The binder covers a patch of helix, strand and loop on an anti-anti-sigma factor from Pseudonocardiaceae, a surface where nonpolar side chains lie among charged ones. The binder itself is a three-helix minibinder of 76 residues. All structures and binding effects described here are computed, not measured.

Target sequence: MSLQVAGGGVVVSLKRAGTTSVLVVRGCVDAEAVPALREAADALVEGAGGAVVDLSDLSFFSSAAVEVLVAVSRRLAARGSRLHLVVSPVVHRVLCREGAEALFELHEFPAEAEEAAGARRDHPVLLSTYRWTAPTAPGEAAARAVTSCV

Starting binder: SNEELSKESKEVGKELLKEIEKEYPEEIKGIDKELVEDLAWWSYYMLKKRSNLSSEELKKKAIEKALKIIKKIKEQ

Here is the predicted structure of the unmutated complex.
Amino acid sequence: MSLQVAGGGVVVSLKRAGTTSVLVVRGCVDAEAVPALREAADALVEGAGGAVVDLSDLSFFSSAAVEVLVAVSRRLAARGSRLHLVVSPVVHRVLCREGAEALFELHEFPAEAEEAAGARRDHPVLLSTYRWTAPTAPGEAAARAVTSCV
Amino acid sequence: SNEELSKESKEVGKELLKEIEKEYPEEIKGIDKELVEDLAWWSYYMLKKRSNLSSEELKKKAIEKALKIIKKIKEQ
Repeated sequence: MSLQVAGGGVVVSLKRAGTTSVLVVRGCVDAEAVPALREAADALVEGAGGAVVDLSDLSFFSSAAVEVLVAVSRRLAARGSRLHLVVSPVVHRVLCREGAEALFELHEFPAEAEEAAGARRDHPVLLSTYRWTAPTAPGEAAARAVTSCV
Repeated sequence: SNEELSKESKEVGKELLKEIEKEYPEEIKGIDKELVEDLAWWSYYMLKKRSNLSSEELKKKAIEKALKIIKKIKEQ
């Protein structure tokens, strides 16, 4: 059951499994959702271990979001790491059109990415949820929220 | 390396697009040619990461996988 598909918007959950951080992104990542993704990505990179971004179950993925992933990749490369992405064919197509696909370790399934990134099998701890909600009526403002769980 | 696999998969995707156009024209009717190519190389890339099959068997399976996705797109 997708939480944000019908209403528009994005939910990004930041989890920690051992030292590996995992962003789980759901909903619609349009250009207006990019700041919420960027905020979550900044938090992801602050973790010391491996990094995973799960983009496998999105209703939409804008090329505008690729810059965020490239920036994360560069920051991880500076410390000798690579970003692991879980992608669908739709997301993969966007990465290819932007010429960015080779910057990442691409995976079809979350378990593959988490294992490759060194995630422990311990129950992951949810750290934060980043939410962006698209306006649903003329004049209605978009909403952003961050909920810390620790 | 991931760069080498990505480059290989792109070249294979171009090859497979031509094969799919020749052998499965009705299956891809109305589907963007670039989308077919992207699905072919995505399928090859993911299968190659999971297996040690020959290039020829991987190409055959990649076509099958890409066509399944296309069929699903055409139904919805």

The binder's second helix supplies most of the starting interface. Its W41, W42, Y45 and M46 rest against a stretch of target that includes P89, H92 and L106, while its D38 and R50 form salt bridges on either side. Each round mutates the incumbent, the best design so far, and is judged against it. Mutations always belong to the binder, and residues numbered above 80 to the target.

In round 1, the M46→V, K49→M variant is predicted to recognize the target far more poorly than the starting design. M46 lies against target L106, H107 and E108, and K49 donates a hydrogen bond to the L106 backbone. Valine has less reach than methionine, and a methionine side chain cannot donate that bond. Either loss could explain why no reliable binding pose emerges.

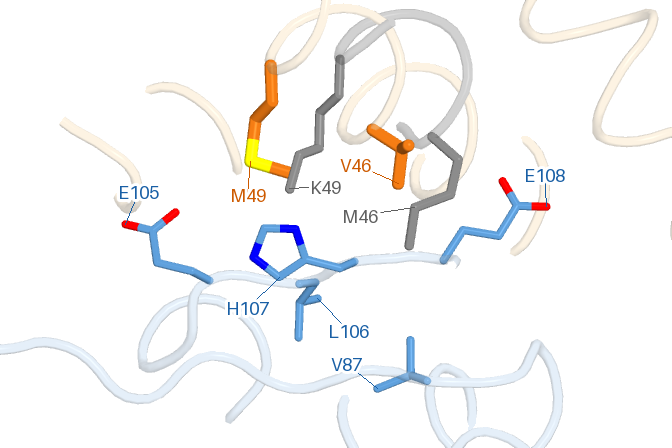
M46→V and K49→M near target L106, H107 and E108, with old side chains in gray, new ones in orange and target residues in blue. Throughout, dashed lines are the polar contacts of just the one model drawn; the discussion ignores those that don't recur across predictions.

Round 2 pairs S6→P with W42→N, and the modelled variant behaves as a severely compromised binder. S6 hydrogen-bonds to target E101, while W42 covers S88, P89, H92 and E108. Proline removes the hydroxyl and may distort the first helix, and asparagine offers little of tryptophan's broad surface. The variant cannot be placed with confidence, and the two effects cannot be separated.

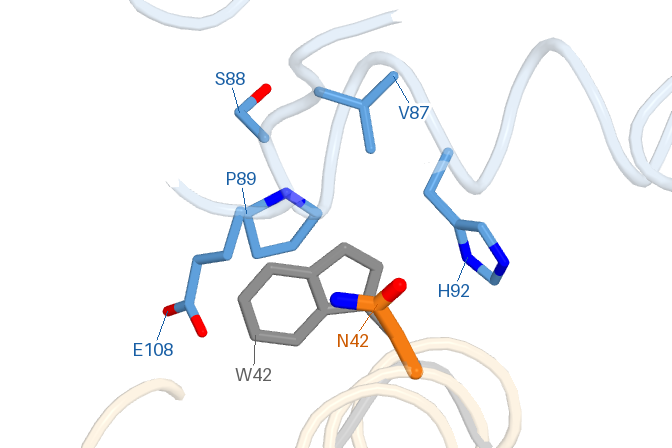
W42→N, overlaid on the earlier pose, beside target S88, P89, H92 and E108.

For round 3, the expectation is that L35→Y with K49→V greatly weakens binding. L35 leans on target R93, where a bulkier ring may fit badly. Valine at position 49 cannot replace lysine's hydrogen bond to the target backbone. Without a dependable model of the new complex, both explanations remain inferences.

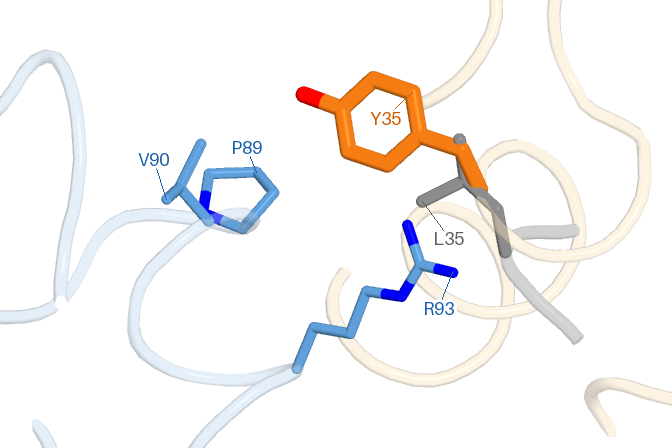
L35→Y beside target P89, V90 and R93.

In round 4, N2→D, R50→K and K65→L together sharply weaken predicted binding, leaving the pose uncertain. N2 hydrogen-bonds to the backbone of target A102 and F104, R50 pairs with E108 and E112, and K65 also pairs with E108. Aspartate lacks the amide's donor group, lysine lacks arginine's broad charged tip, and leucine has no charge. The binder also becomes more negative, which probably suits this acidic region poorly.

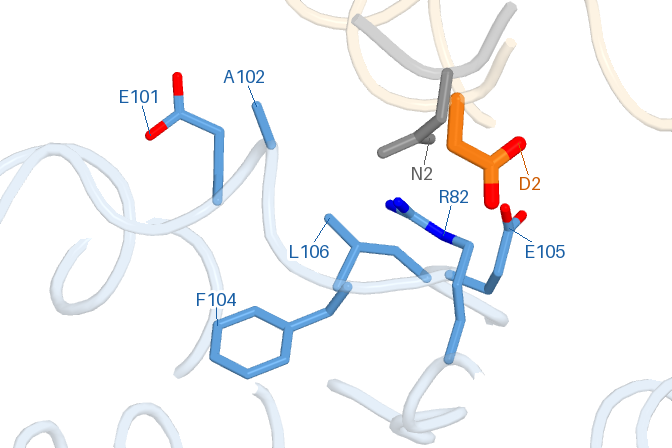
N2→D, overlaid on the earlier pose, near target E101, A102, F104 and E105.

In the W42→Y, I69→V variant of round 5, predicted recognition is improved over the incumbent. Y42 keeps the packing against target S88, P89 and H92, gives up E108, and both touches V87 and hydrogen-bonds to its backbone. I69 only grazes target P89, and V69 makes no lasting contact. Elsewhere, binder K10 loses its salt bridge to E101. The new hydrogen bond is a plausible source of the gain, although this round does not isolate it. Both mutations carry forward.

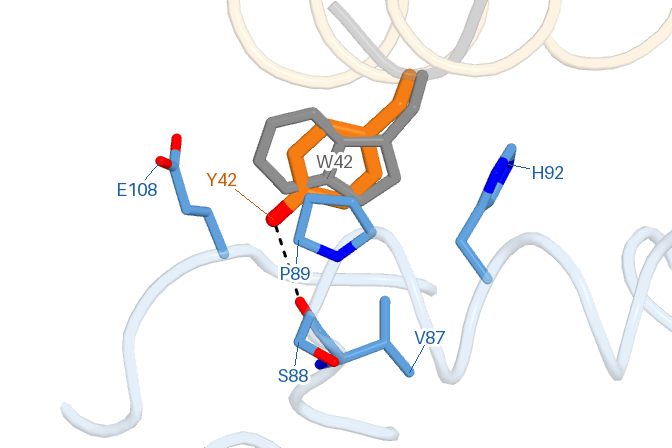
W42→Y among target V87, S88, P89, H92 and E108.

Round 6 combines W41→T, Y42→R and K49→N, giving a variant that is modelled as a much poorer binder with no settled pose. W41 packs against target H92, C96 and E101, next to the site held by Y42, whereas K49 now only brushes E105, L106 and H107. Removing neighboring aromatic rings and placing a positive charge near target H92 and R93 may be costly, but no single mutation can be blamed.

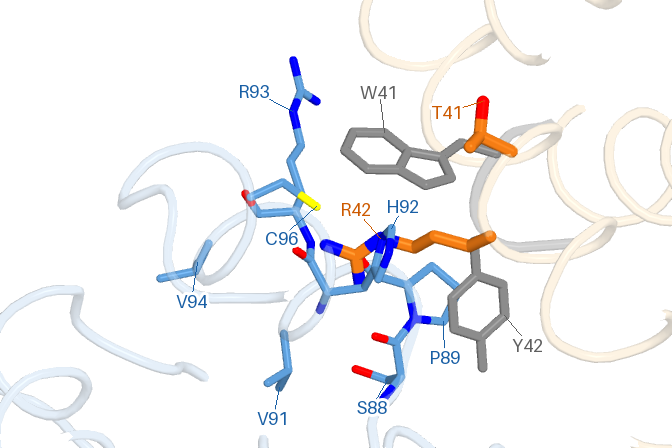
Y42→R and W41→T, overlaid on the earlier pose, near target P89, H92, R93 and C96.

The prediction for round 7 is that K49→L alone greatly weakens binding. Lysine's light contact with target E105, L106 and H107 does not readily explain why the variant has no credible pose. One possibility is that its positive charge is useful near E105 even without a steady salt bridge.

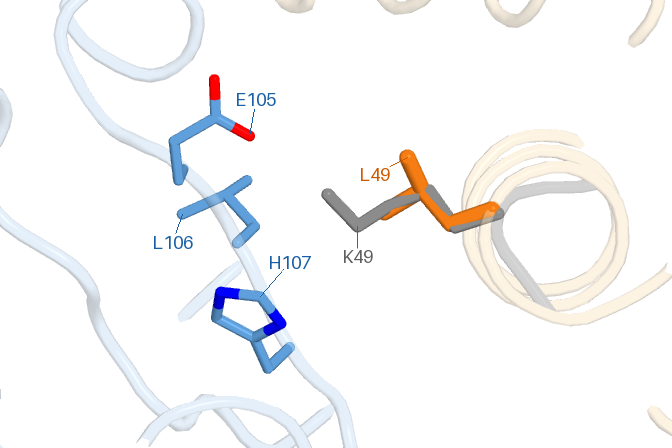
K49→L, overlaid on the earlier pose, beside target E105, L106 and H107.

In round 8, N2→F, D32→E and Y42→V strongly reduce computed binding, and the new contacts cannot be assigned. In the incumbent, N2 bonds to the backbone of target F104 and rests on E105, while D32 pairs with R93. Glutamate preserves the charge of D32, but phenylalanine and valine give up the bonds that N2 and Y42 make to the target backbone, which seems the likelier cost.

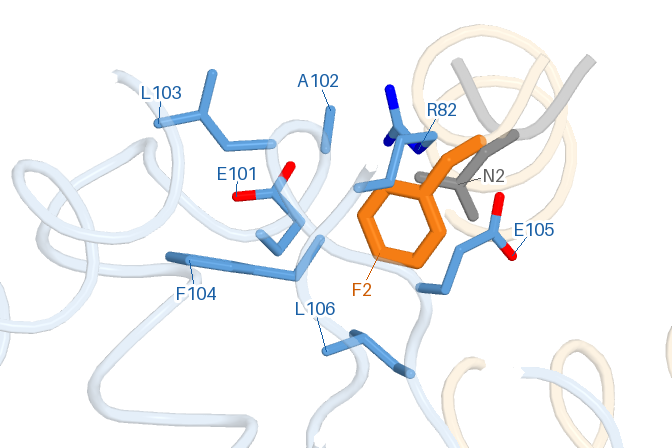
N2→F, overlaid on the earlier pose, near target A102, F104 and E105.

In the Y45→I, K59→L variant of round 9, modelled recognition is far poorer than in the incumbent, with no clear docking position. Y45 lies against target L106, whereas K59 has no persistent contact. The shorter, branched isoleucine may fail to reach L106, although an effect of K59→L on the binder's own fold cannot be excluded.

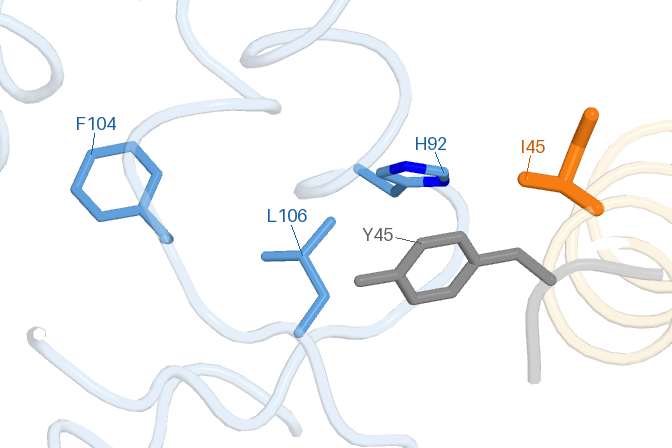
Y45→I beside target H92, F104 and L106.

Variant M46→N, in round 10, is predicted to be a badly compromised binder. Methionine's long, flexible side chain runs along target L106, H107 and E108. Asparagine is shorter and polar, and it yields no trustworthy pose. Because the mutation stands alone, it suggests that this position needs reach, nonpolar surface or both.

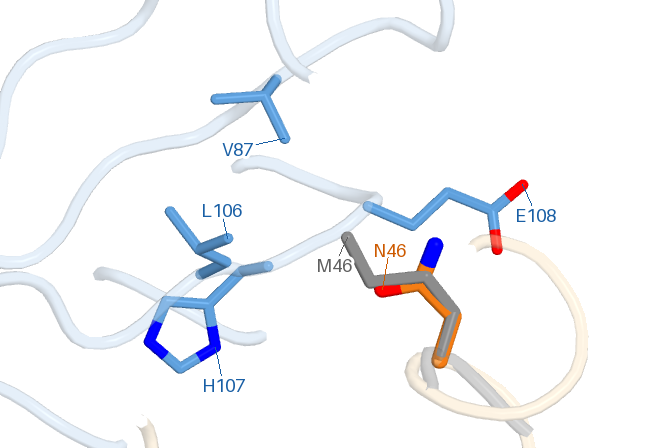
M46→N, overlaid on the earlier pose, against target L106, H107 and E108.

In round 11, M46→A with K65→R is expected to weaken binding greatly. Alanine removes most of the side chain that meets target L106, H107 and E108, while arginine could in principle keep the K65 salt bridge to E108. The complex is too uncertain to check this, but the previous round makes position 46 the stronger suspect.

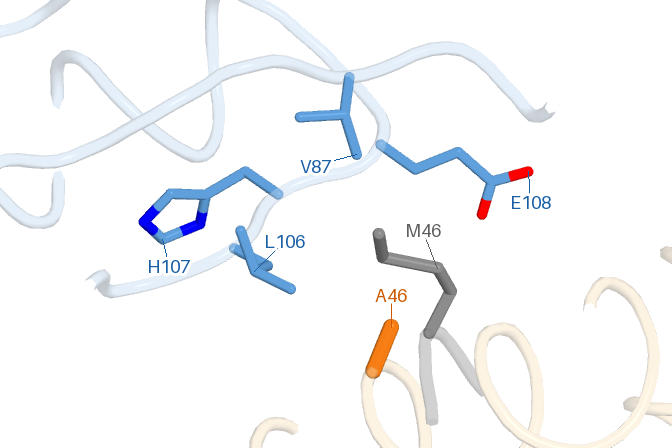
M46→A beside target V87, L106, H107 and E108.

Round 12 introduces D32→Y, Y42→A and K65→V, which weaken predicted binding by a wide margin. The mutations remove the charges that pair with target R93 and E108, along with the ring that covers P89 and H92. With the center and both flanks of the interface altered at once, no convincing pose remains.

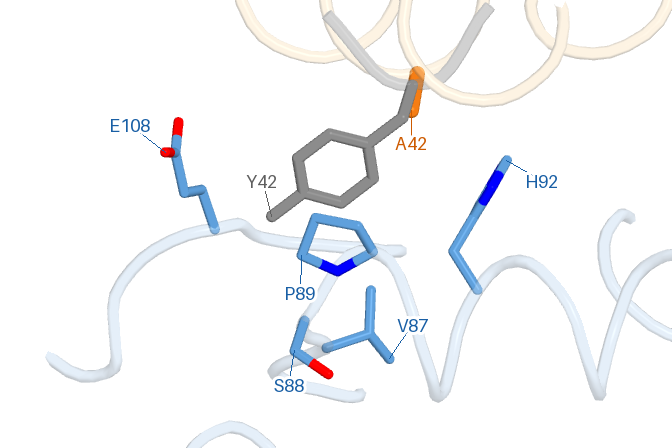
Y42→A, overlaid on the earlier pose, near target V87, P89 and H92.

In the N2→E variant of round 13, computed recognition is far poorer than in the incumbent, and the binder's placement is unresolved. Asparagine can donate a hydrogen bond to the backbone of target F104. Glutamate cannot, and it would bring a negative charge close to E101 and E105. A small, neutral amide appears to suit this site better.

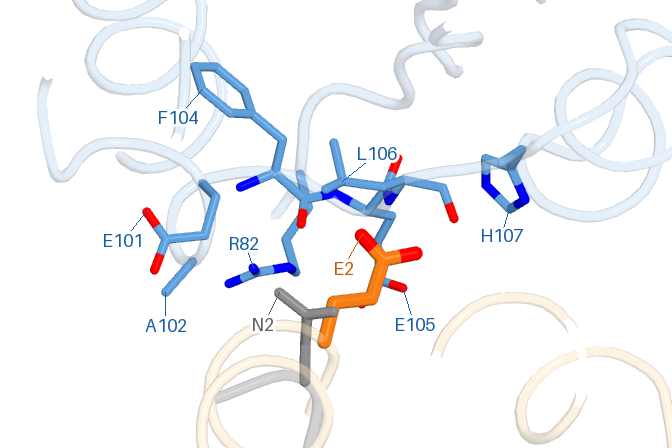
N2→E, overlaid on the earlier pose, near target E101, F104 and E105.

Round 14 brings together N2→Y, W41→L and K49→S, and the variant behaves as a weaker binder in the prediction. Y2 packs against target L103 in place of the F104 and E105 contacts, L41 retains only H92, and S49 just reaches L106. The whole pose shifts. On the first helix, binder L5, S6 and S9 gain contacts with target A102, G99 and E101, respectively, while D32 and L35 release R93 and Y45 leaves L106. The gains apparently fail to repay the losses, so the round 5 design remains the incumbent.

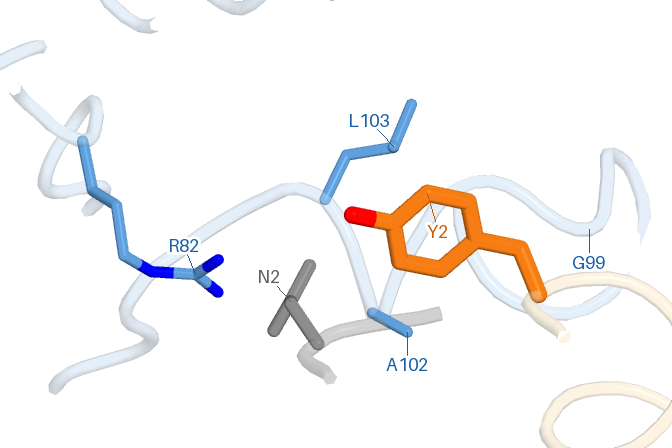
N2→Y near target G99, A102 and L103, with the old binder overlaid on the new pose.

For round 15, the expectation is that W41→V greatly strengthens binding. Tryptophan spans target H92, C96 and E101, whereas valine scarcely meets H92, so local packing does not explain the gain. Farther away, binder N2 and E3 now rest on target A102, and N2 exchanges packing on E105 for a hydrogen bond, while D32 and L35 lose R93. Removing the large ring may let the first helix settle more favorably. The earlier threonine and leucine are also smaller than tryptophan, but their companion mutations could have masked any benefit. V41 joins the incumbent.

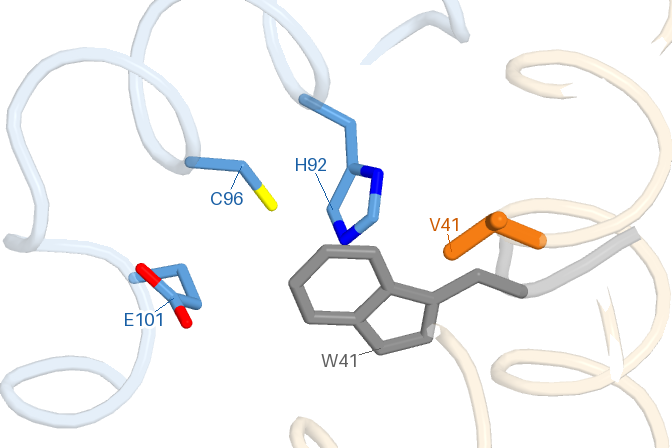
W41→V beside target H92, C96 and E101.

In round 16, Y42→F weakens predicted binding to the target. Phenylalanine packs against the same target residues as the incumbent's tyrosine, namely V87, S88, P89, H92 and E108, but loses the hydrogen bond to the V87 backbone. Since the side chains differ only by a hydroxyl, this is good evidence that the bond contributes in the model. Y42 stays.

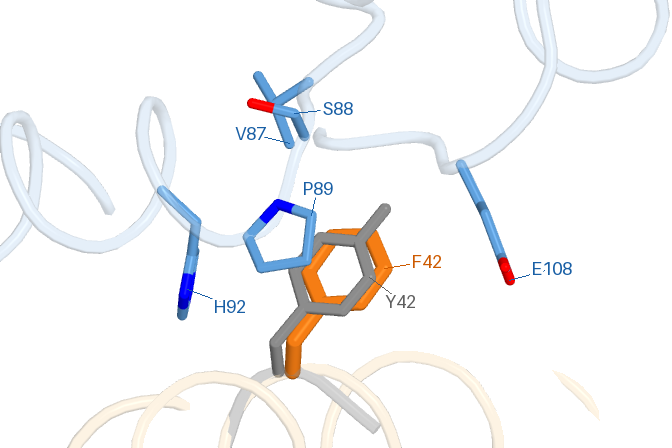
Y42→F among target V87, S88, P89, H92 and E108.

In the E34→S, S51→Y, V69→I variant of round 17, modelled recognition is improved over the incumbent. E34 packs against target R93 and forms a salt bridge with it, which S34 replaces with a hydrogen bond. Loop position 51 has no stable target contact before or after, and the restored I69 lightly touches P89. These contacts do not clearly account for the gain or assign it to one mutation. All three carry forward.

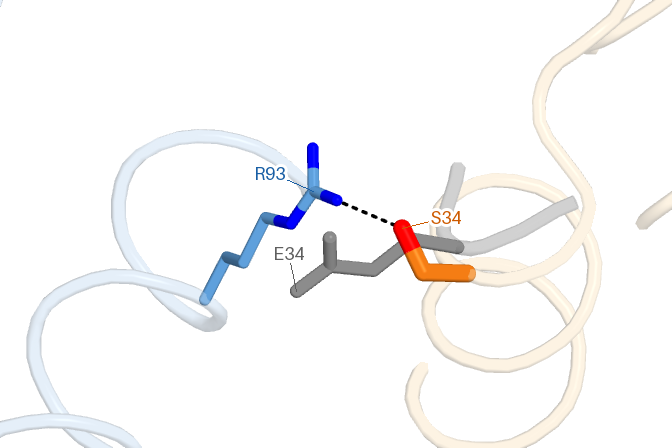
E34→S beside target R93.

Variant M46→R, in round 18, is computed to be a severely compromised binder without a well-defined pose. Arginine might seem a natural partner for target E108, but methionine also packs against L106 and H107, and binder R50 and K65 already pair with that glutamate. Together with the valine, asparagine and alanine variants, this suggests that position 46 needs both length and nonpolar character.

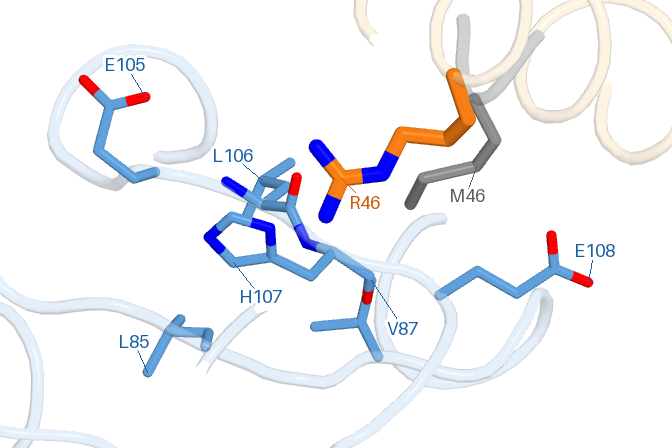
M46→R, overlaid on the earlier pose, near target L106, H107 and E108.

The best design is therefore that of round 17, which is predicted to bind far better than the start and has a confidently modelled interface. It carries E34→S, W41→V, W42→Y and S51→Y, with position 69 back at isoleucine.

Final binder: SNEELSKESKEVGKELLKEIEKEYPEEIKGIDKSLVEDLAVYSYYMLKKRYNLSSEELKKKAIEKALKIIKKIKEQ

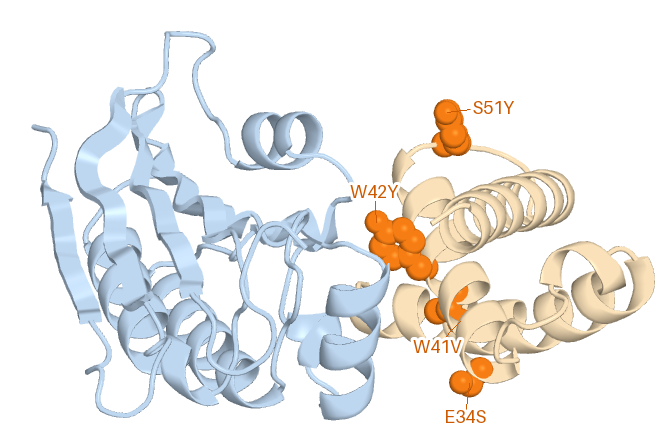
The whole final complex, with the target in pale blue, the binder in pale orange and side chains that differ from the start as orange spheres.

Against this target, the predictions favor a central helix with tyrosine at binder position 42, its ring on target P89 and H92 and its hydroxyl bonded to the V87 backbone. They favor methionine at 46, lying along target L106 to E108, and a small valine over tryptophan at 41. Binder L39 and Y45 complete the packing on P89 and L106, although neither is tested alone.

Around this center, the favored contacts are polar. Asparagine at binder position 2 and lysine at 49 engage the target backbone and E105. In the final model, binder R50 and K65 meet the acidic patch around E108, S6 and K10 hold E101, and S34 and D38 hold R93, though their separate contributions are unresolved. The predictions argue against an acidic residue at position 2, a nonpolar replacement at 49, a short or charged side chain at 46, and loss of either the ring or the hydroxyl at 42.